The target was an interleukin-8-like protein from hummingbirds (Trochilidae): MSPHLRLLLLLLAAALCQGAGELRCRCLQTVSEVIPPRRLARLELVPEGPHCAVPEVIATTKRGQTICLSPAAPWVKLMVSRVLSSPRKQL

The starting binder was a nanobody: QVQLVESGGGLVQAGGSLRLSCAVSGRTDSLFAMGWFRQAPGKEREFVAGIDFLLERTYVADSAKGRFTISRDNAKNSVYLQMDSLKPEDTALYYCAASSHYSSGGIYDEERYDYWGQGTQVTVSS

The predicted pose of the binder on its target:
Amino acid sequence: MSPHLRLLLLLLAAALCQGAGELRCRCLQTVSEVIPPRRLARLELVPEGPHCAVPEVIATTKRGQTICLSPAAPWVKLMVSRVLSSPRKQL
Amino acid sequence: QVQLVESGGGLVQAGGSLRLSCAVSGRTDSLFAMGWFRQAPGKEREFVAGIDFLLERTYVADSAKGRFTISRDNAKNSVYLQMDSLKPEDTALYYCAASSHYSSGGIYDEERYDYWGQGTQVTVSS
Repeated sequence: MSPHLRLLLLLLAAALCQGAGELRCRCLQTVSEVIPPRRLARLELVPEGPHCAVPEVIATTKRGQTICLSPAAPWVKLMVSRVLSSPRKQL
Repeated sequence: QVQLVESGGGLVQAGGSLRLSCAVSGRTDSLFAMGWFRQAPGKEREFVAGIDFLLERTYVADSAKGRFTISRDNAKNSVYLQMDSLKPEDTALYYCAASSHYSSGGIYDEERYDYWGQGTQVTVSS
């Protein structure tokens, strides 16, 4: 197999992978309304990646319910910052 | 899923009282909010009262403020609308509604609610 064909196949595979992955985000909608942190038990911070071009902030309430929070909301950014600077990454 | 059944409607004279009940069954622990809406003949359906279970807050429409009270009884899996000082203008079909999603639409927006009862008729005579 020629080096040109090998490189071309790798470039085509990379292009196809980009087109196939953009609808894998876990959050379809997000909430910007302030939720008191005492109602939340956990945050899951999902970085952007090949399957979702935006970061996701996923909260679990103390009753076990899942809420997607807007990463752009100032109160969410503050809460994430406190979690990331915490020794145990805890709310 | 979730099923909602309203009861307690009927005919009452102006100034009287009624208590509507909404019995909730199914996956009730998934609910974020419940509310009451009403629709009079020839009018759009409108918000009456609601409970946000996450924030533990109640809300009452301006037209019913001071007269209607919404409450919840977890032991009976029920939500109630106490309607006092009823007026002929309160005549409507009253719907119980519930939401399994927490959204920015707020408690007042009927699009927030994904489960609905069939309604109970309240008729207030003058």

Residues are numbered sequentially along each chain, without an antibody numbering scheme. Every structure and effect on binding described here was predicted by computation, not measured.

The site comprised the target's loop from T30 to P36, helical R39, strand residues T61, Q65, T66 and I67, and loop residue R63. The nanobody's CDR1 lay against target Q65 and I67, and its CDR2 against I35, P36, R39 and T61, with binder E56 forming a salt bridge to R39. From CDR3, Y102 packed against target V31, I35 and I67. The starting nanobody served as the first working design.

The first variant carried L31F in CDR1, where leucine made a backbone hydrogen bond to target Q65. Predicted binding was reduced. The nanobody could not be placed reliably, so no new contacts could be assigned, but the larger ring may have fitted this part of the loop poorly.

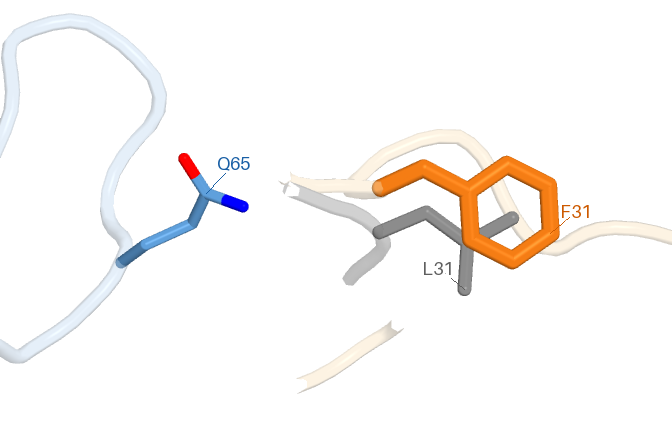
Binder replacement L31F beside target Q65, with the old side chain in gray, the new one in orange and the target residue in blue. Only one of the repeated predictions is pictured each time, with dashes for its possible hydrogen bonds; some don't hold up in repeat predictions, and the text doesn't count them.

Next, F32Y added a hydroxyl to the binder ring that rested on target Q65 and I67. Computed binding went down, and the binding position became uncertain. A hydroxyl is costly to bury without a partner, which may have mattered beside the nonpolar isoleucine.

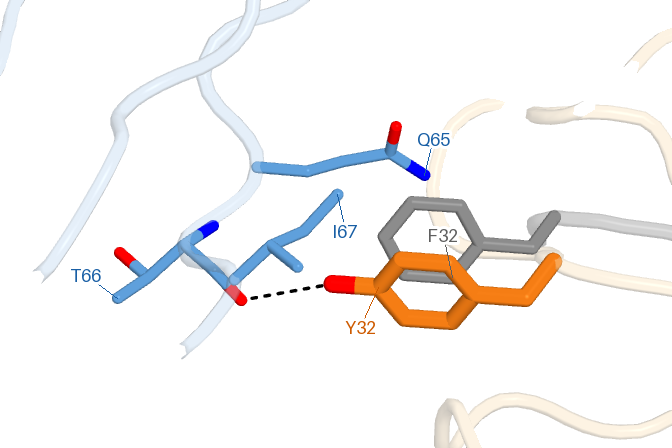
Binder replacement F32Y with target Q65, T66 and I67.

L55I in CDR2 was then combined with S104N in CDR3. The leucine had packed against target P36 and made a backbone hydrogen bond to R39, while the serine only grazed target T30, V31 and E33. Predicted binding was improved, and both replacements entered the working design.

Binder N104 lay against target V31, S32 and E33 and hydrogen-bonded to the backbone of the latter two, and binder G105 gained a backbone hydrogen bond to E33. Binder I55 made only light contact with target I35, P36 and R39. The longer amide side chain plausibly reached backbone groups that serine could not, although neither replacement was tested alone.

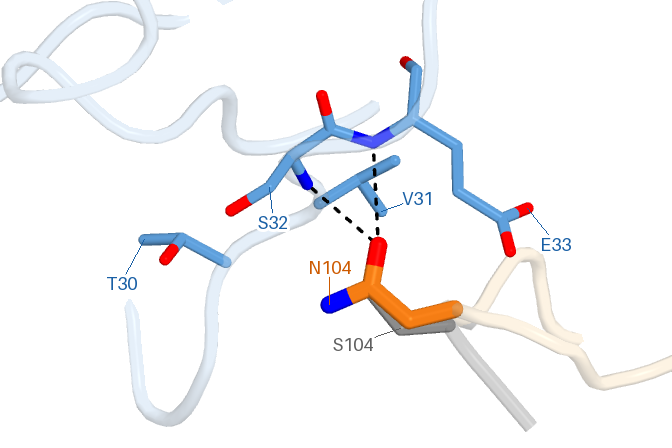
Binder replacement S104N with target T30, V31, S32 and E33.

R112K exchanged one positive CDR3 residue for another, at a position where arginine brushed target Q29. The modelled interaction got much stronger, and this variant became the working design. The lysine had no persistent contact with the target, but binder N104 gained a further hydrogen bond to target S32. An indirect effect on the shape of CDR3 was possible, since the contacts at position 112 did not explain the gain.

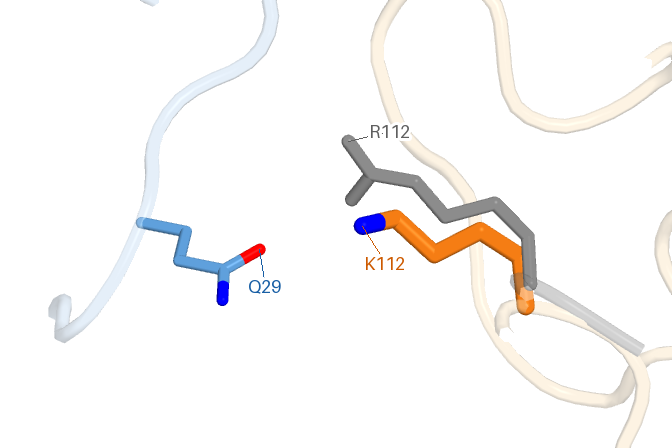
Binder replacement R112K with target Q29.

The following variant paired F32T with N104L, replacing the ring against target Q65 and I67 and the amide bonded to target S32 and E33. It was a far poorer predicted binder, with no dependable placement. Threonine offers less packing surface and a leucine side chain cannot form hydrogen bonds, so either loss could have been responsible.

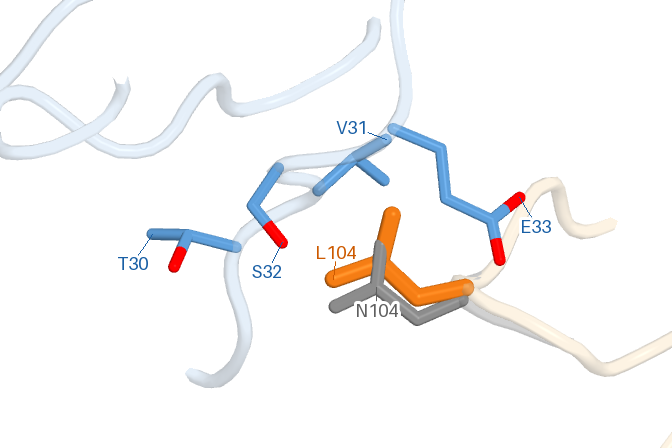
Binder replacement N104L, laid onto the working design's pose, with target T30 to E33.

S30Y and F32V were made together in CDR1, where the serine lightly touched target Q65 and the phenylalanine covered Q65 and I67. Computed binding went down sharply. The complex was too uncertain to show new contacts; valine may have left a gap, or tyrosine may have crowded the loop.

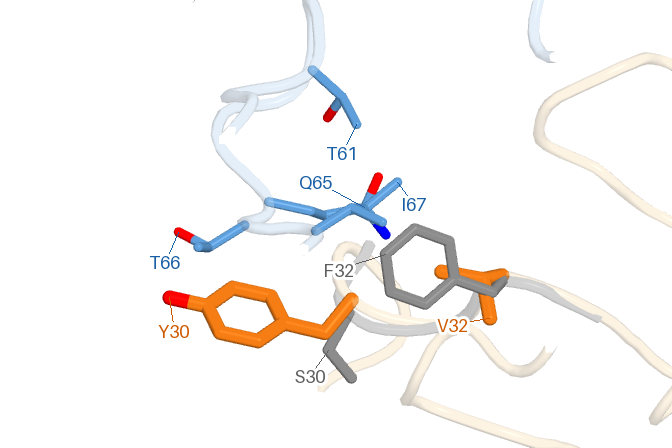
Binder replacements F32V and S30Y, laid onto the working design's pose, with target T61, Q65, T66 and I67.

S30R and L31R placed two arginines where the binder had a glancing contact and a backbone hydrogen bond with target Q65. The pair was predicted to be strongly deleterious, and no reliable arrangement emerged. Repulsion was one possible cause, because target R63 was nearby and already had a like charge close to it, the binder's framework R72.

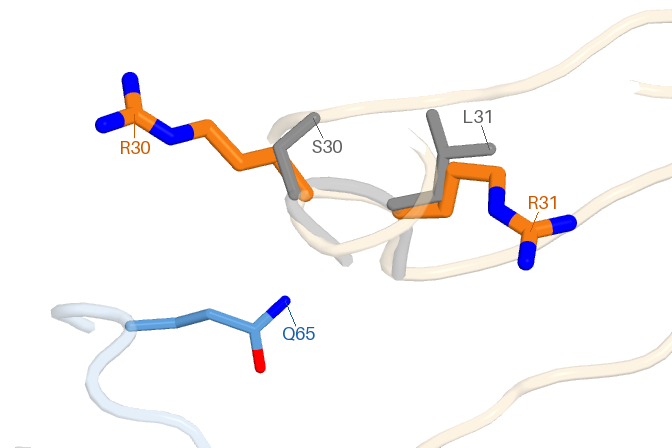
Binder replacements L31R and S30R, laid onto the working design's pose, with target Q65.

Another variant combined L31V, at the backbone hydrogen bond to target Q65, with F32Y, at the packing contact with Q65 and I67. The modelled interaction got much weaker, and its geometry was unclear. F32Y had already been unfavorable alone in the starting design, and the branching of valine near the backbone may have added strain.

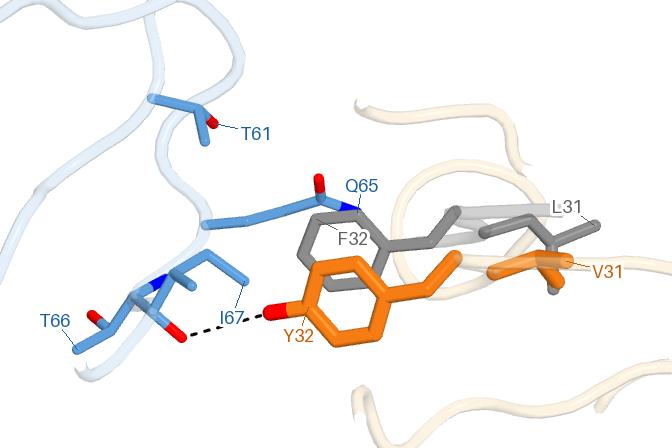
Binder replacements F32Y and L31V with target T61, Q65, T66 and I67.

In CDR2, L54Y replaced a leucine that sat against target I35 and T61. Predicted binding was greatly reduced. No trustworthy pose was obtained, but a space suited to leucine probably could not accept a longer, rigid ring with a polar tip.

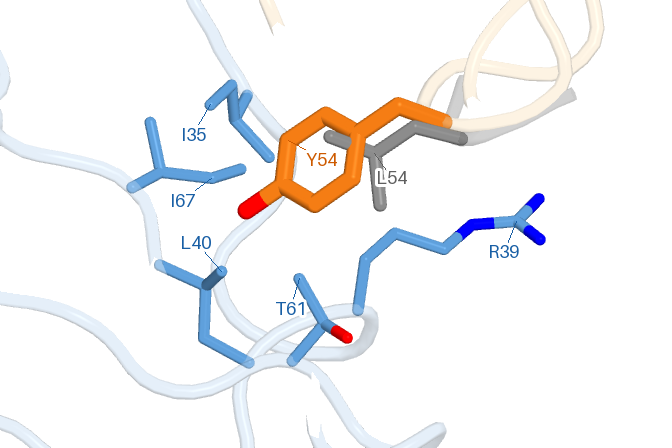
Binder replacement L54Y, laid onto the working design's pose, with target I35, R39, L40, T61 and I67.

G105I added a side chain to the CDR3 glycine whose backbone bonded to target E33. Computed binding fell steeply. The isoleucine found no lasting contact with the target, and binder N104 lost its additional hydrogen bond to target S32. Glycine permits close approach and unusual backbone angles, and either property may have helped to align the two loops.

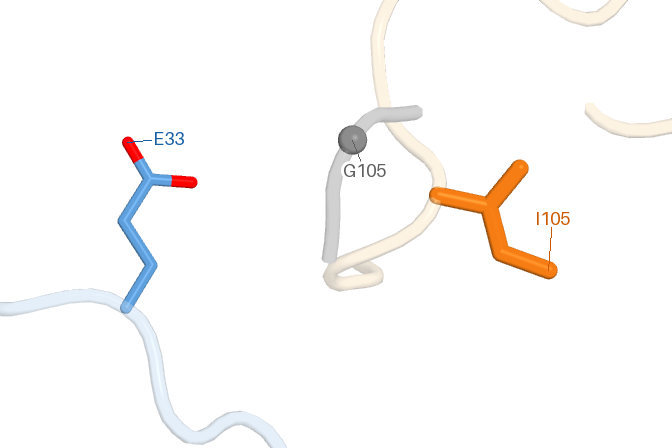
Binder replacement G105I with target E33.

F32H put a different aromatic ring at the binder's contact with target Q65 and I67. This variant was a much poorer predicted binder and could not be positioned with confidence. Histidine is smaller and more polar than phenylalanine, which suggested that a flat ring alone was insufficient.

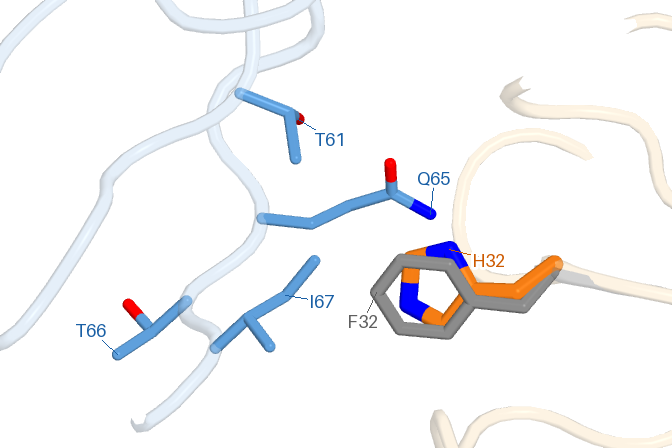
Binder replacement F32H, laid onto the working design's pose, with target T61, Q65, T66 and I67.

F32L, at the same contact with target Q65 and I67, was next joined by N104S, which restored the original serine where asparagine bonded to target S32 and E33. Predicted binding was markedly reduced, leaving the new contacts undetermined. Both side chains were smaller, so packing and hydrogen bonding might each have suffered.

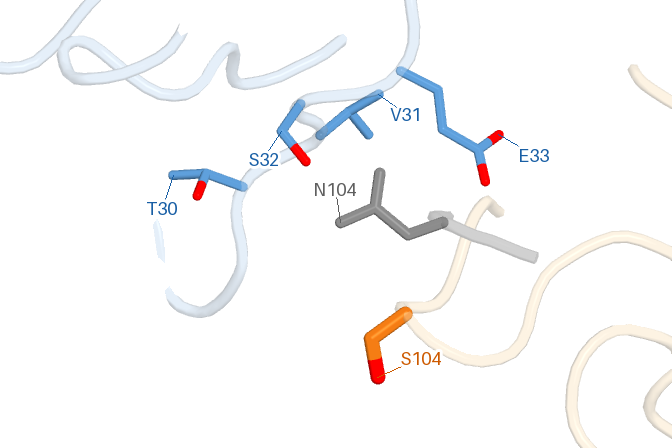
Binder replacement N104S, laid onto the working design's pose, with target T30 to E33.

F32L was also made alone, removing the ring from target Q65 and I67 while retaining binder N104. It was predicted to be strongly deleterious, again without a well-defined complex. This replacement was thus enough for a large loss by itself. Because leucine is also nonpolar, the position seemed to depend on the size and shape of phenylalanine as well as its hydrophobicity.

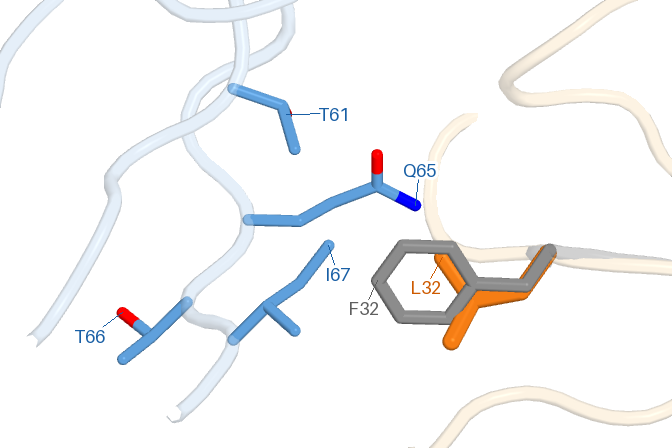
Binder replacement F32L, laid onto the working design's pose, with target T61, Q65, T66 and I67.

F32Y was then paired with N104G, altering the ring on target Q65 and I67 and deleting the side chain that lay along target V31 to E33. The modelled interaction became far weaker, and the pose was unreliable. The loss of the amide's hydrogen bonds and a more flexible CDR3 may have compounded the cost of the hydroxyl.

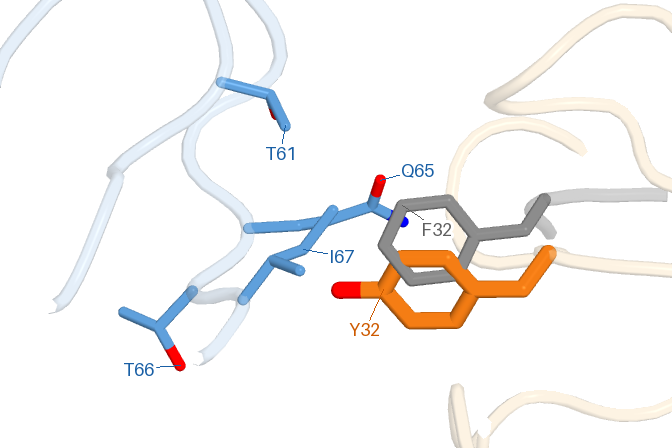
Binder replacement F32Y with target T61, Q65, T66 and I67.

T28S and L31I were conservative replacements in CDR1, where threonine skimmed target R63 and leucine made its backbone hydrogen bond to target Q65. Computed binding went down. Binder S28 kept the faint contact, whereas I31 only grazed target R63 and Q65 and lacked the hydrogen bond. Moving the side-chain branch closer to the backbone may have shifted the loop, although a contribution from T28S could not be excluded.

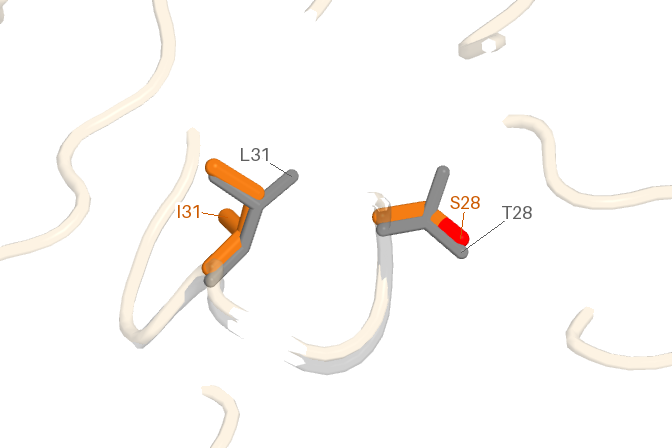
Binder replacements L31I and T28S, with no target residue near enough to be drawn.

I55Q introduced a polar side chain in CDR2, where the isoleucine of the working design by now packed against target P36. Predicted binding was greatly reduced. The glutamine nevertheless hydrogen-bonded to the backbone of target V34, and binder L54 recovered a backbone hydrogen bond to target R39 that it had made in the starting design. These bonds apparently did not repay the loss of nonpolar packing on the proline ring.

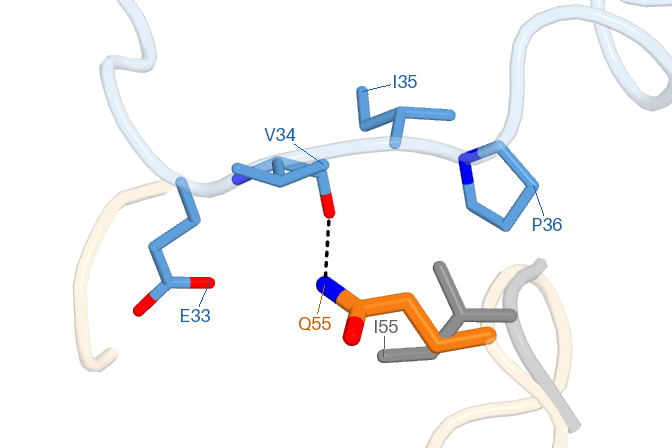
Binder replacement I55Q with target E33, V34, I35 and P36.

The best design overall carried L55I, S104N and R112K. It was a far better predicted binder than the starting nanobody, and its interface was modelled with confidence.

Its sequence was: QVQLVESGGGLVQAGGSLRLSCAVSGRTDSLFAMGWFRQAPGKEREFVAGIDFLIERTYVADSAKGRFTISRDNAKNSVYLQMDSLKPEDTALYYCAASSHYSNGGIYDEEKYDYWGQGTQVTVSS

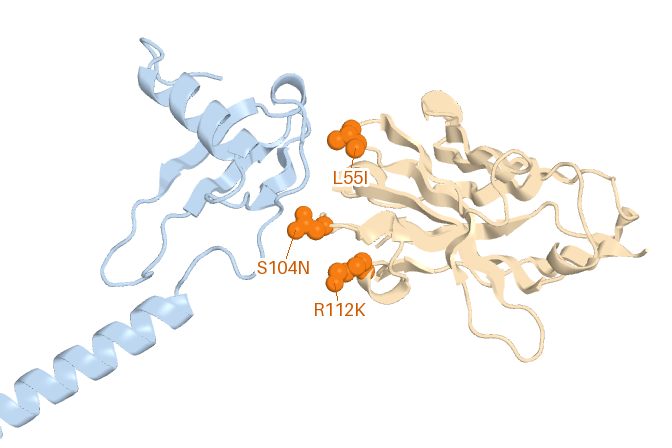
The final complex, with the target in pale blue, the binder in pale orange and the side chains that differ from the start as orange spheres.

Against this target, the predictions favored closely fitted nonpolar side chains: binder F32 on target Q65 and I67, L54 on target I35 and T61, and an aliphatic residue at binder position 55 on target P36. They also favored hydrogen bonds to the target's loop at S32 and E33, supplied by asparagine at binder position 104 and glycine at 105. Leucine was preferred at binder position 31, with its backbone bond to target Q65, and lysine over arginine at 112, despite its lack of steady contact. Three untested binder residues completed the interface: Y102 on target V31, I35 and I67, E56 paired with target R39, and D29 with a backbone bond to target R63.

The predictions argued against smaller or more polar substitutes for binder F32, aromatic rings at 31 or 54, a pair of arginines at 30 and 31, and a bulky side chain at 105. They also disfavored trading the nonpolar contact at 55 for a polar one, even when that added hydrogen bonds.